Designing a minibinder against acetone carboxylase from Actinomycetes

Target sequence: MDTHDPALTCSSKGCTADAVWALRWNNPKIHTSDRRKAWLACAEHLASLTDFLTARNFLRETEAIADFVPDEGPQA

Starting binder sequence: SIPIFDSIEDALDYLMWLMANGILPDDFLKYVGDGKEDKFYEKDGNAYIKFKGKEFLLKSDDITTKIKKVSDNLKEVTIYANGKEVARFQVKQQ

Co-folded model of the target and the binder:
């Protein structure tokens, strides 16, 4: 665990819990195929955020937060 | 303070985030045809977004959307559910 990482917070509206998962996603209707966006999820909100992305076939990868490398552009 | 997006793509990502959080219904962005010129606009009392050759209606049961021109390249989008404001943002567009 990198002890110098800033705290990463769940993307669900109003949630202040630490994220434990990162959801990499792409919306083919608006993004180029190489674009990757990220939502972060705590354990409580992982299922709902995953279900939303999966229902639309937007989900590309779910990774543990320890493996997540944040960036301004999702192409990292 | 309200979000201000530098691009229509970012504004559309925000709308999707609102749907994922249950603020907007899953059918809020309804494909209605093809279109040119990327923009948010109103026609016949309804709000639309055209982006990358596709056009979507910004409406659902009990959801209304209003678009206000703030300046030549800035629009403000306000979304109401059952007459109450549930979201507002500004977006830069050509």
């Amino acid at each position: 665990m990198d002890t110098h990482d800033p705290a990463l917070t769940c993307s669900s509206k109003g949630c202040t819990a630490d994220a434990v998962w990162a959801l990499r996603w792409n919306n083919p209707k608006i993004h180029t195929s190489d674009r990757r966006k990220a939502w972060l999820a705590c354990a409580e909100h992982l299922a709902s955020l995953t279900d939303f992305l999966t229902a639309r076939n937007f989900l590309r990868e779910t990774e543990a937060i320890a493996d997540f490398v944040p960036d301004e552009g999702p192409q990292a | 303070s309200i979000p201000i997006f530098d691009s229509i793509e970012d504004a559309l990502d925000y709308l999707m985030w609102l749907m994922a959080n249950g603020i907007l219904p899953d059918d809020f962005l309804k494909y209605v045809g093809d279109g040119k010129e990327d923009k948010f606009y109103e026609k016949d009392g309804n709000a639309y977004i055209k982006f990358k050759g596709k056009e979507f209606l910004l409406k659902s049961d009990d959801i209304t959307t209003k678009i206000k021109k703030v300046s030549d390249n800035l629009k403000e989008v306000t979304i109401y559910a059952n007459g109450k404001e549930v979201a507002r943002f500004q977006v830069k567009q050509q």

All structures and binding outcomes described here were predicted by computation, and none was measured.

1. F51→Y, K52→D, D61→K and I67→V produced looser predicted binding than the starting design, which remained the template, meaning the best design so far and the basis for the next round. In the binder's third strand, Y51 lay against target I30 as F51 had. Loop residue K52 had hydrogen-bonded to the I30 backbone, whereas D52 held no lasting contact. That loss may have outweighed a new hydrogen bond from binder E9 to target H31. Positions 61 and 67 lay outside the interface.

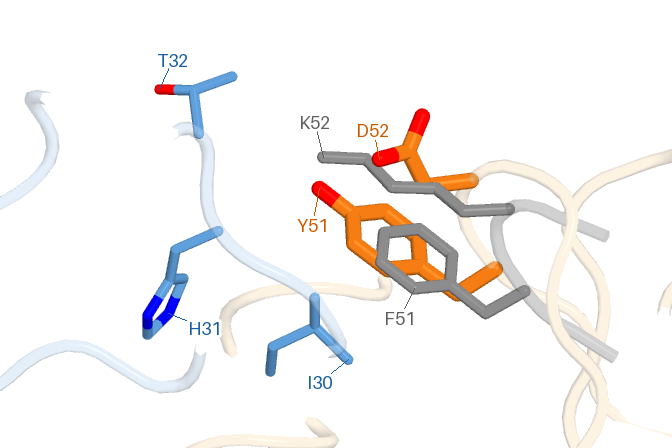
F51→Y and K52→D beside target I30, H31 and T32, with old side chains gray, new ones orange and target residues blue. In every panel, a dashed line is a polar contact in that particular model; the text follows the consensus of the predictions, so the two can differ.

2. The D10→Y, D13→G variant was predicted to associate far less readily than the template. In the binder's first helix, D10 had only grazed target K37, but D13 had formed a salt bridge with it, hydrogen-bonded to target H31 and rested against W25. The variant could not be placed reliably. Glycine offers no side chain and tends to destabilize helices, making D13→G the likelier cause.

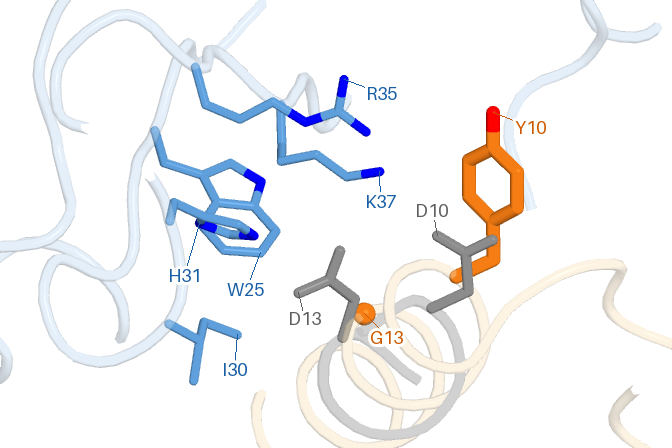
D10→Y and D13→G near target W25, H31, R35 and K37.

3. According to the prediction, the A20→R, F51→Y variant bound far worse than the template. Its position on the target was uncertain. The small helix residue A20 had nestled against target W39 and F52, an aromatic surface where a long, charged arginine probably fitted poorly. Binder Y51 had preserved the contact with target I30 in round 1, so it seemed the lesser suspect.

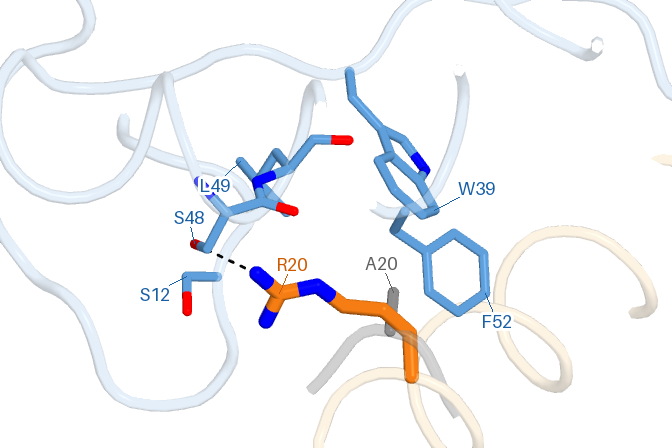
A20→R among target W39, L49 and F52.

4. The binder received D13→Y and N21→E, and the computed outcome was a steep decline. No dependable complex emerged. Tyrosine could not reproduce the salt bridge from binder D13 to target K37. Farther along the helix, N21 had hydrogen-bonded to target S12 and the K13 backbone. Its amide can both donate and accept hydrogen bonds, while glutamate only accepts, so either mutation could have done harm.

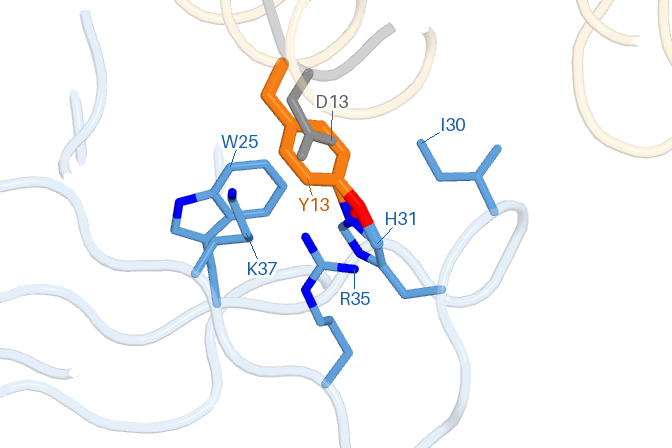
D13→Y near target W25, H31 and K37.

5. Modelled with the target, the E9→R, W17→D variant was seemingly a much weaker binder. It found no convincing placement. Helix residue E9 had leaned on target H31 and paired with R35, which arginine would be expected to repel. Binder W17 had hydrogen-bonded to the backbone of target S11 and lain against K13 and W39, using a broad ring that aspartate lacks.

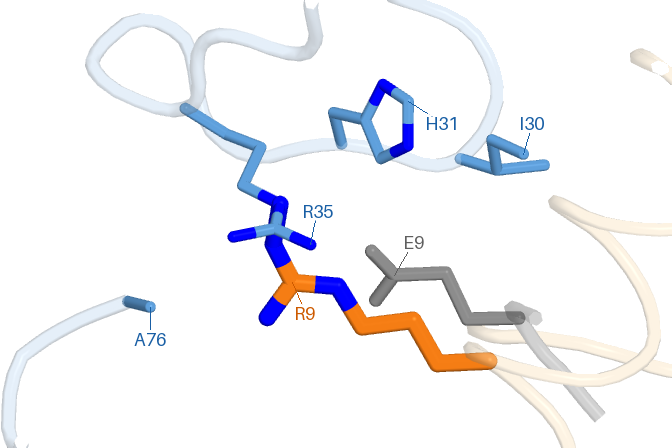
E9→R beside target I30, H31 and R35.

6. L12→K, D26→G, K54→E and F56→M together gave a large predicted impairment. The binding arrangement was unresolved. Helix residue L12 had made hydrophobic contact with target I30, and loop residue D26 had formed a salt bridge with target R56. The mutations put a charge into the former site and removed one from the latter. Binder K54 and F56, in the fourth strand, had merely brushed target K29.

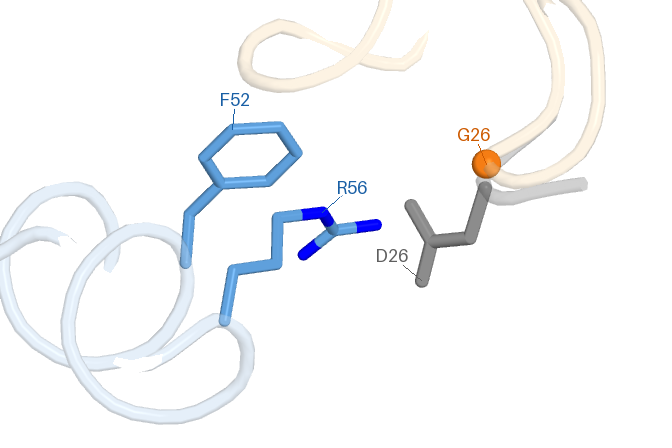
D26→G near target F52 and R56.

7. L12→K and D26→G, without the strand mutations, produced far looser predicted binding than the template. Again the binder had no reliable placement, so this pair sufficed for a loss like that in round 6. A lysine beside the hydrophobic target I30 and the missing salt bridge to target R56 were both plausible causes, and this round did not separate them.

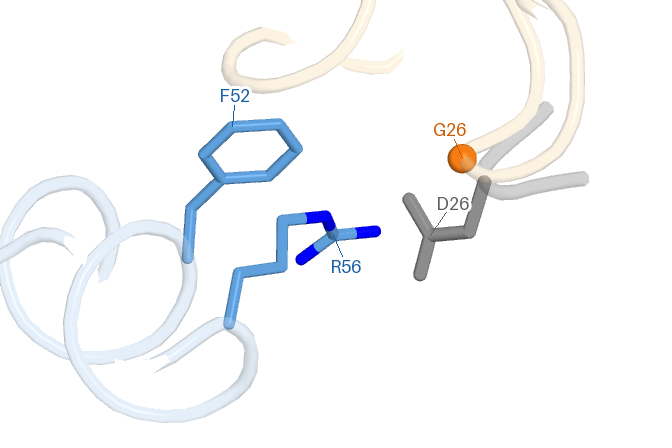
D26→G with target residues F52 and R56.

8. The variant carrying A20→Y, I23→W, D26→Y and K54→Y was expected to associate much less readily than the template. Its contacts could not be assigned with confidence. Tyrosine probably crowded target W39 and F52, where alanine had fitted. Binder loop residue I23, which had touched target K13, also grew bulkier, and position 26 lost the charge that complemented target R56. Binder K54 had been peripheral.

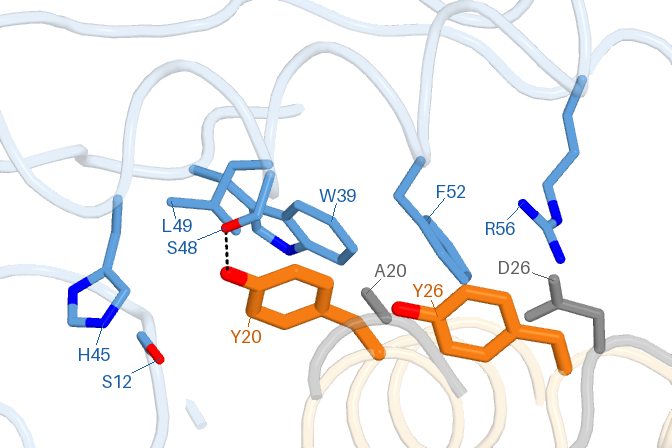
A20→Y and D26→Y near target W39, L49, F52 and R56.

9. The prediction had the W17→F, T64→S, K75→Y, A87→I variant binding worse than the template. Of these binder positions, only 17 held contact with the target. Phenylalanine still lay against target S11 and W39, but lost the K13 contact and, lacking tryptophan's ring NH, the hydrogen bond to the S11 backbone. An aromatic ring alone apparently did only part of the job, and a new contact from binder Y31 to target K29 did not compensate.

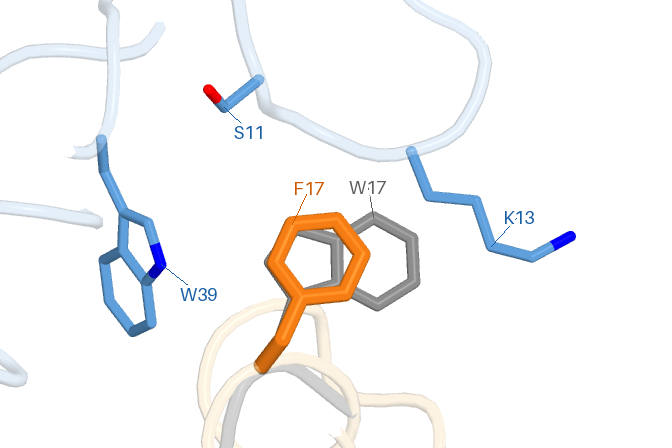
W17→F among target S11, K13 and W39.

10. The next mutations were E9→W and K52→R, and the result was a sharp fall in predicted binding. No trustworthy structure of the complex was obtained. Arginine kept the positive charge at binder position 52, near the backbone of target I30. Tryptophan was the more drastic substitution, replacing the acidic partner of target R35 with a large neutral ring, and was perhaps the more damaging.

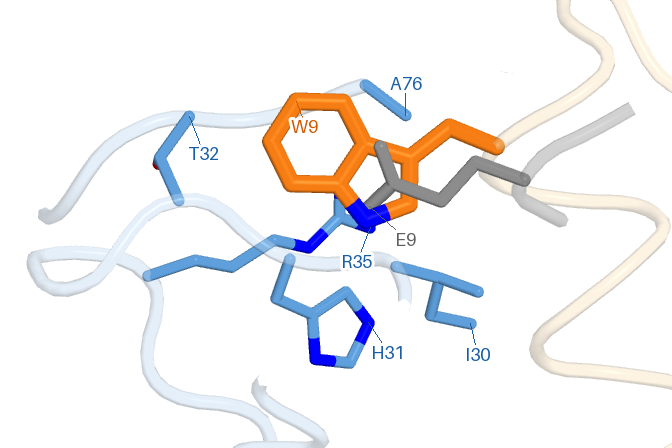
E9→W beside target H31, T32 and R35.

11. With E9→L, N21→Y, K52→R and K54→Q, the modelled binder appeared far weaker than the template. It settled into no clear orientation. Leucine could not form a salt bridge with target R35, and tyrosine was probably too large to copy asparagine's hydrogen bonds to target S12 and K13. Both ends of the helix's binding face were thus altered, alongside milder substitutions at binder positions 52 and 54.

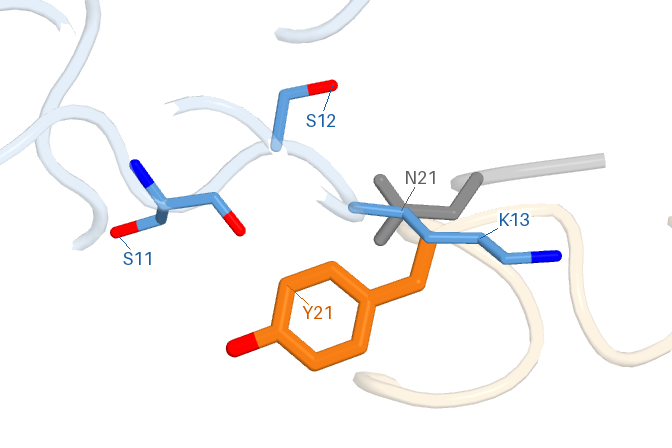
N21→Y beside target S11, S12 and K13.

12. E9→K, M16→Q, N21→D and F51→R amounted to a severe computed impairment. With the variant's placement in doubt, only the old contacts offered clues. Binder M16 had lain against target F52 and F58, and binder F51 against target I30, so polar side chains replaced hydrophobic ones at both sites. Lysine reversed the charge facing target R35, and aspartate removed the amide facing target S12 and K13.

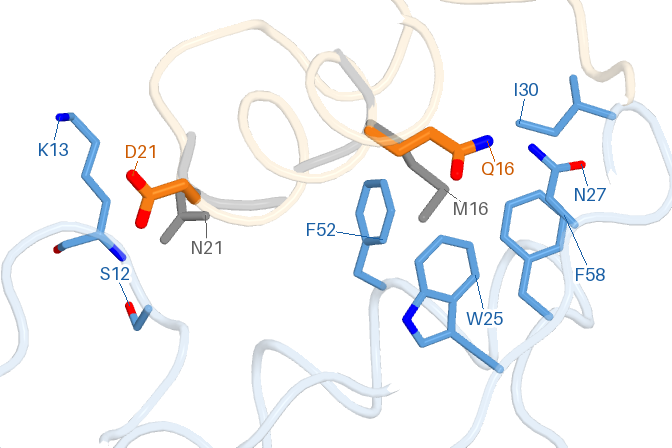
N21→D and M16→Q, laid onto the template's pose, near target S12, K13, F52 and F58.

13. M19→V and K50→R produced tighter predicted binding, and this variant became the template. In the helix, V19 kept methionine's hydrophobic contact with target F52 using a shorter, less flexible side chain. Binder position 50, in the third strand, had no persistent target contact before or after. Binder N21 also ceased to rest against target S12. These contacts did not explain the gain.

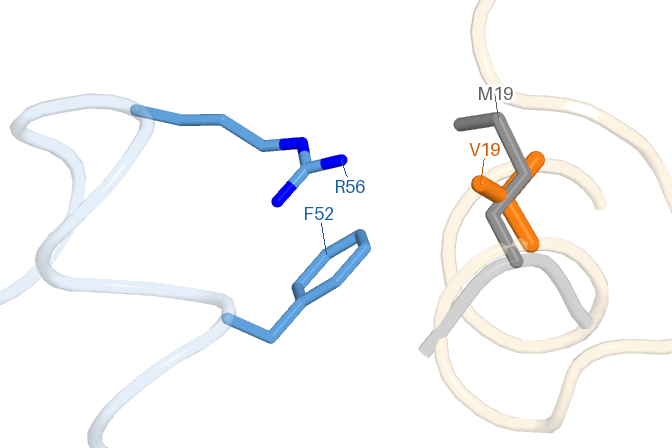
M19→V beside target F52 and R56.

14. The E9→R, D13→H, M16→I, A20→V variant was computed to associate far less readily than the new template. No credible binding mode appeared. The binder had given up the acids paired with target R35 and K37. Its M16 and A20 had sat against a target surface formed by W25, W39, F52 and F58, and their beta-branched replacements may have suited neither that surface nor the helix.

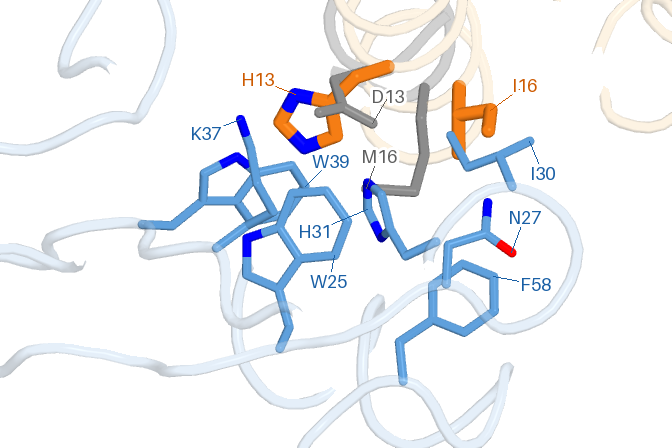
M16→I and D13→H, laid onto the template's pose, near target W25, H31, K37 and F58.

15. By prediction, the E9→W, V19→L, A20→I, N21→Q variant bound much worse than the template. Its docking was uncertain. Leucine was a conservative change beside target F52, but tryptophan again removed the charge facing target R35. Isoleucine added bulk against target W39 and F52, and the longer glutamine may have carried its amide past the backbone of target K13.

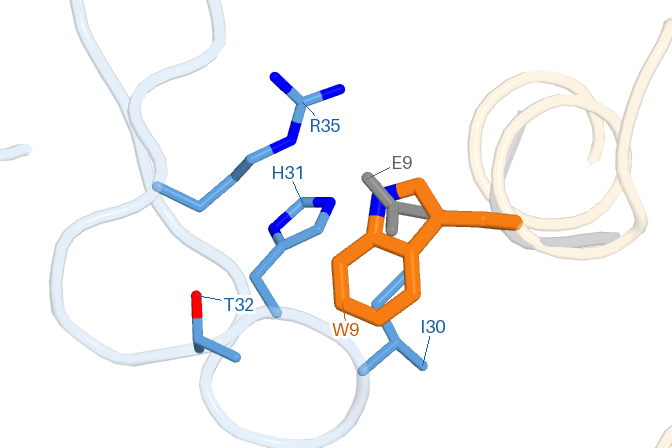
E9→W, laid onto the template's pose, beside target H31, T32 and R35.

16. E9→S and D26→N were introduced, and predicted binding declined. S9 only skimmed target I30, H31 and R35, although binder D10 took up a salt bridge with R35. N26 still reached target R56, through a hydrogen bond in place of the salt bridge. These small polar residues preserved a defined complex, but the result suggested that at least one of the original charges mattered.

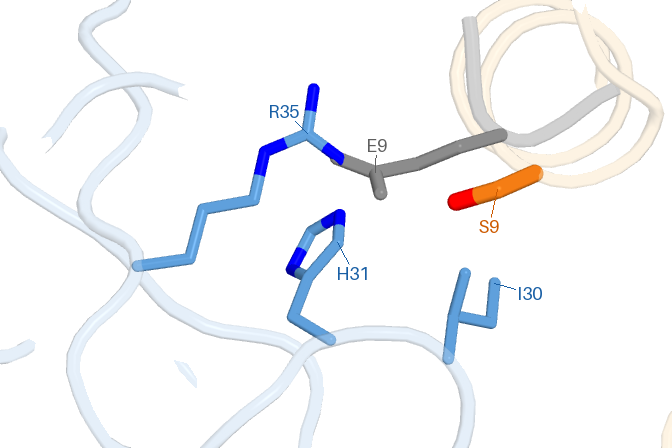
E9→S near target I30, H31 and R35.

17. The V19→M, I49→V, F51→H, K52→M variant was seemingly a stronger binder in the model, and it became the template. H51 kept the contact with target I30 and added a hydrogen bond to its backbone, which a phenylalanine ring cannot make. M52 gave up lysine's backbone hydrogen bond but lay along target I30, H31 and T32. Binder E9 gained a salt bridge with target K37, and binder F56 settled against target K29. This fuller grip around the target loop plausibly outweighed binder M16's lost contacts with target W39, F52 and F58. The restored M19 still touched target F52, while V49 stayed outside the interface.

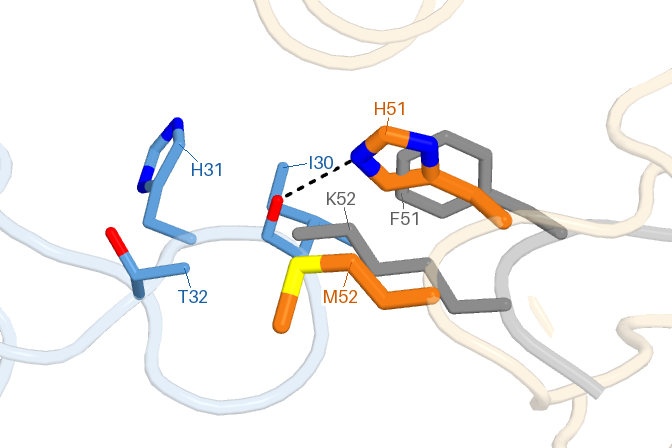
K52→M and F51→H beside target I30, H31 and T32.

18. W17→Q, A20→N, D26→W and F56→I brought a large predicted impairment. Q17 scarcely reached target W39 and lost the hydrogen bond to S11, while W26 only grazed target K29 and R56. N20 still met target W39 and F52, and I56 kept target I30 but lost K29. Elsewhere, binder E9 lost its packing against target H31, and the hydrogen bonds from binder D13 and N21 to target H31 and K13 disappeared, suggesting that the helix had shifted. New contacts from binder M16, L29 and Y31 did not make up for this.

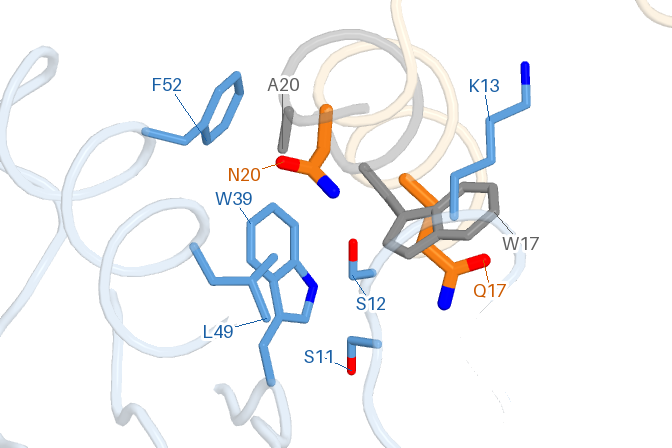
A20→N and W17→Q among target S11, K13, W39 and F52.

The best design was the template from round 17, predicted to bind far better than the start and with a confidently modelled interface. It carried I49→V, K50→R, F51→H and K52→M, with position 19 back at methionine.

Final binder sequence: SIPIFDSIEDALDYLMWLMANGILPDDFLKYVGDGKEDKFYEKDGNAYVRHMGKEFLLKSDDITTKIKKVSDNLKEVTIYANGKEVARFQVKQQ

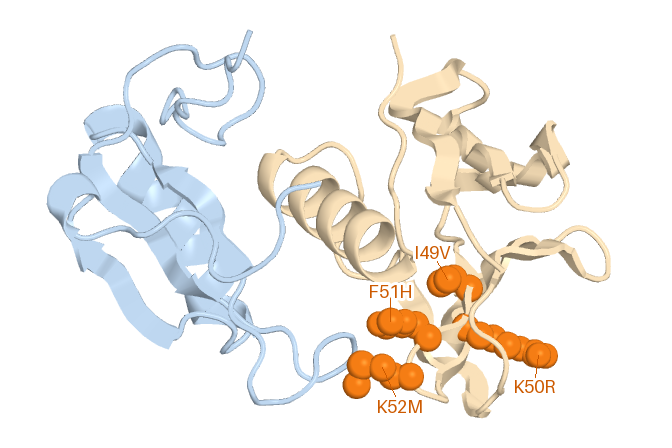
The whole final complex, with the target pale blue, the binder pale orange and the side chains that differ from the start as orange spheres.

The predictions favored a binder whose first helix matched the target's charged and aromatic patches. Acidic E9 and D13 faced target H31, R35 and K37, and the loop's D26 paired with target R56. Hydrophobic L12 and M16 covered target I30 and W25, and methionine or valine at position 19 met target F52. Position 20 did best as a small alanine against target W39 and F52. Binder W17 and N21 supplied a ring NH and an amide for the backbone of target S11 and K13, with hydrophobic I23 alongside.

Along the target loop from K29 to T32, the predictions favored a hydrogen-bonding ring at binder position 51, a flexible hydrophobic chain at 52 and the retained F56. They disfavored variants that removed or reversed the interface acids, enlarged A20, replaced W17 or N21, or put charges into hydrophobic contacts. Because every round combined mutations, these preferences for individual positions remained inferences.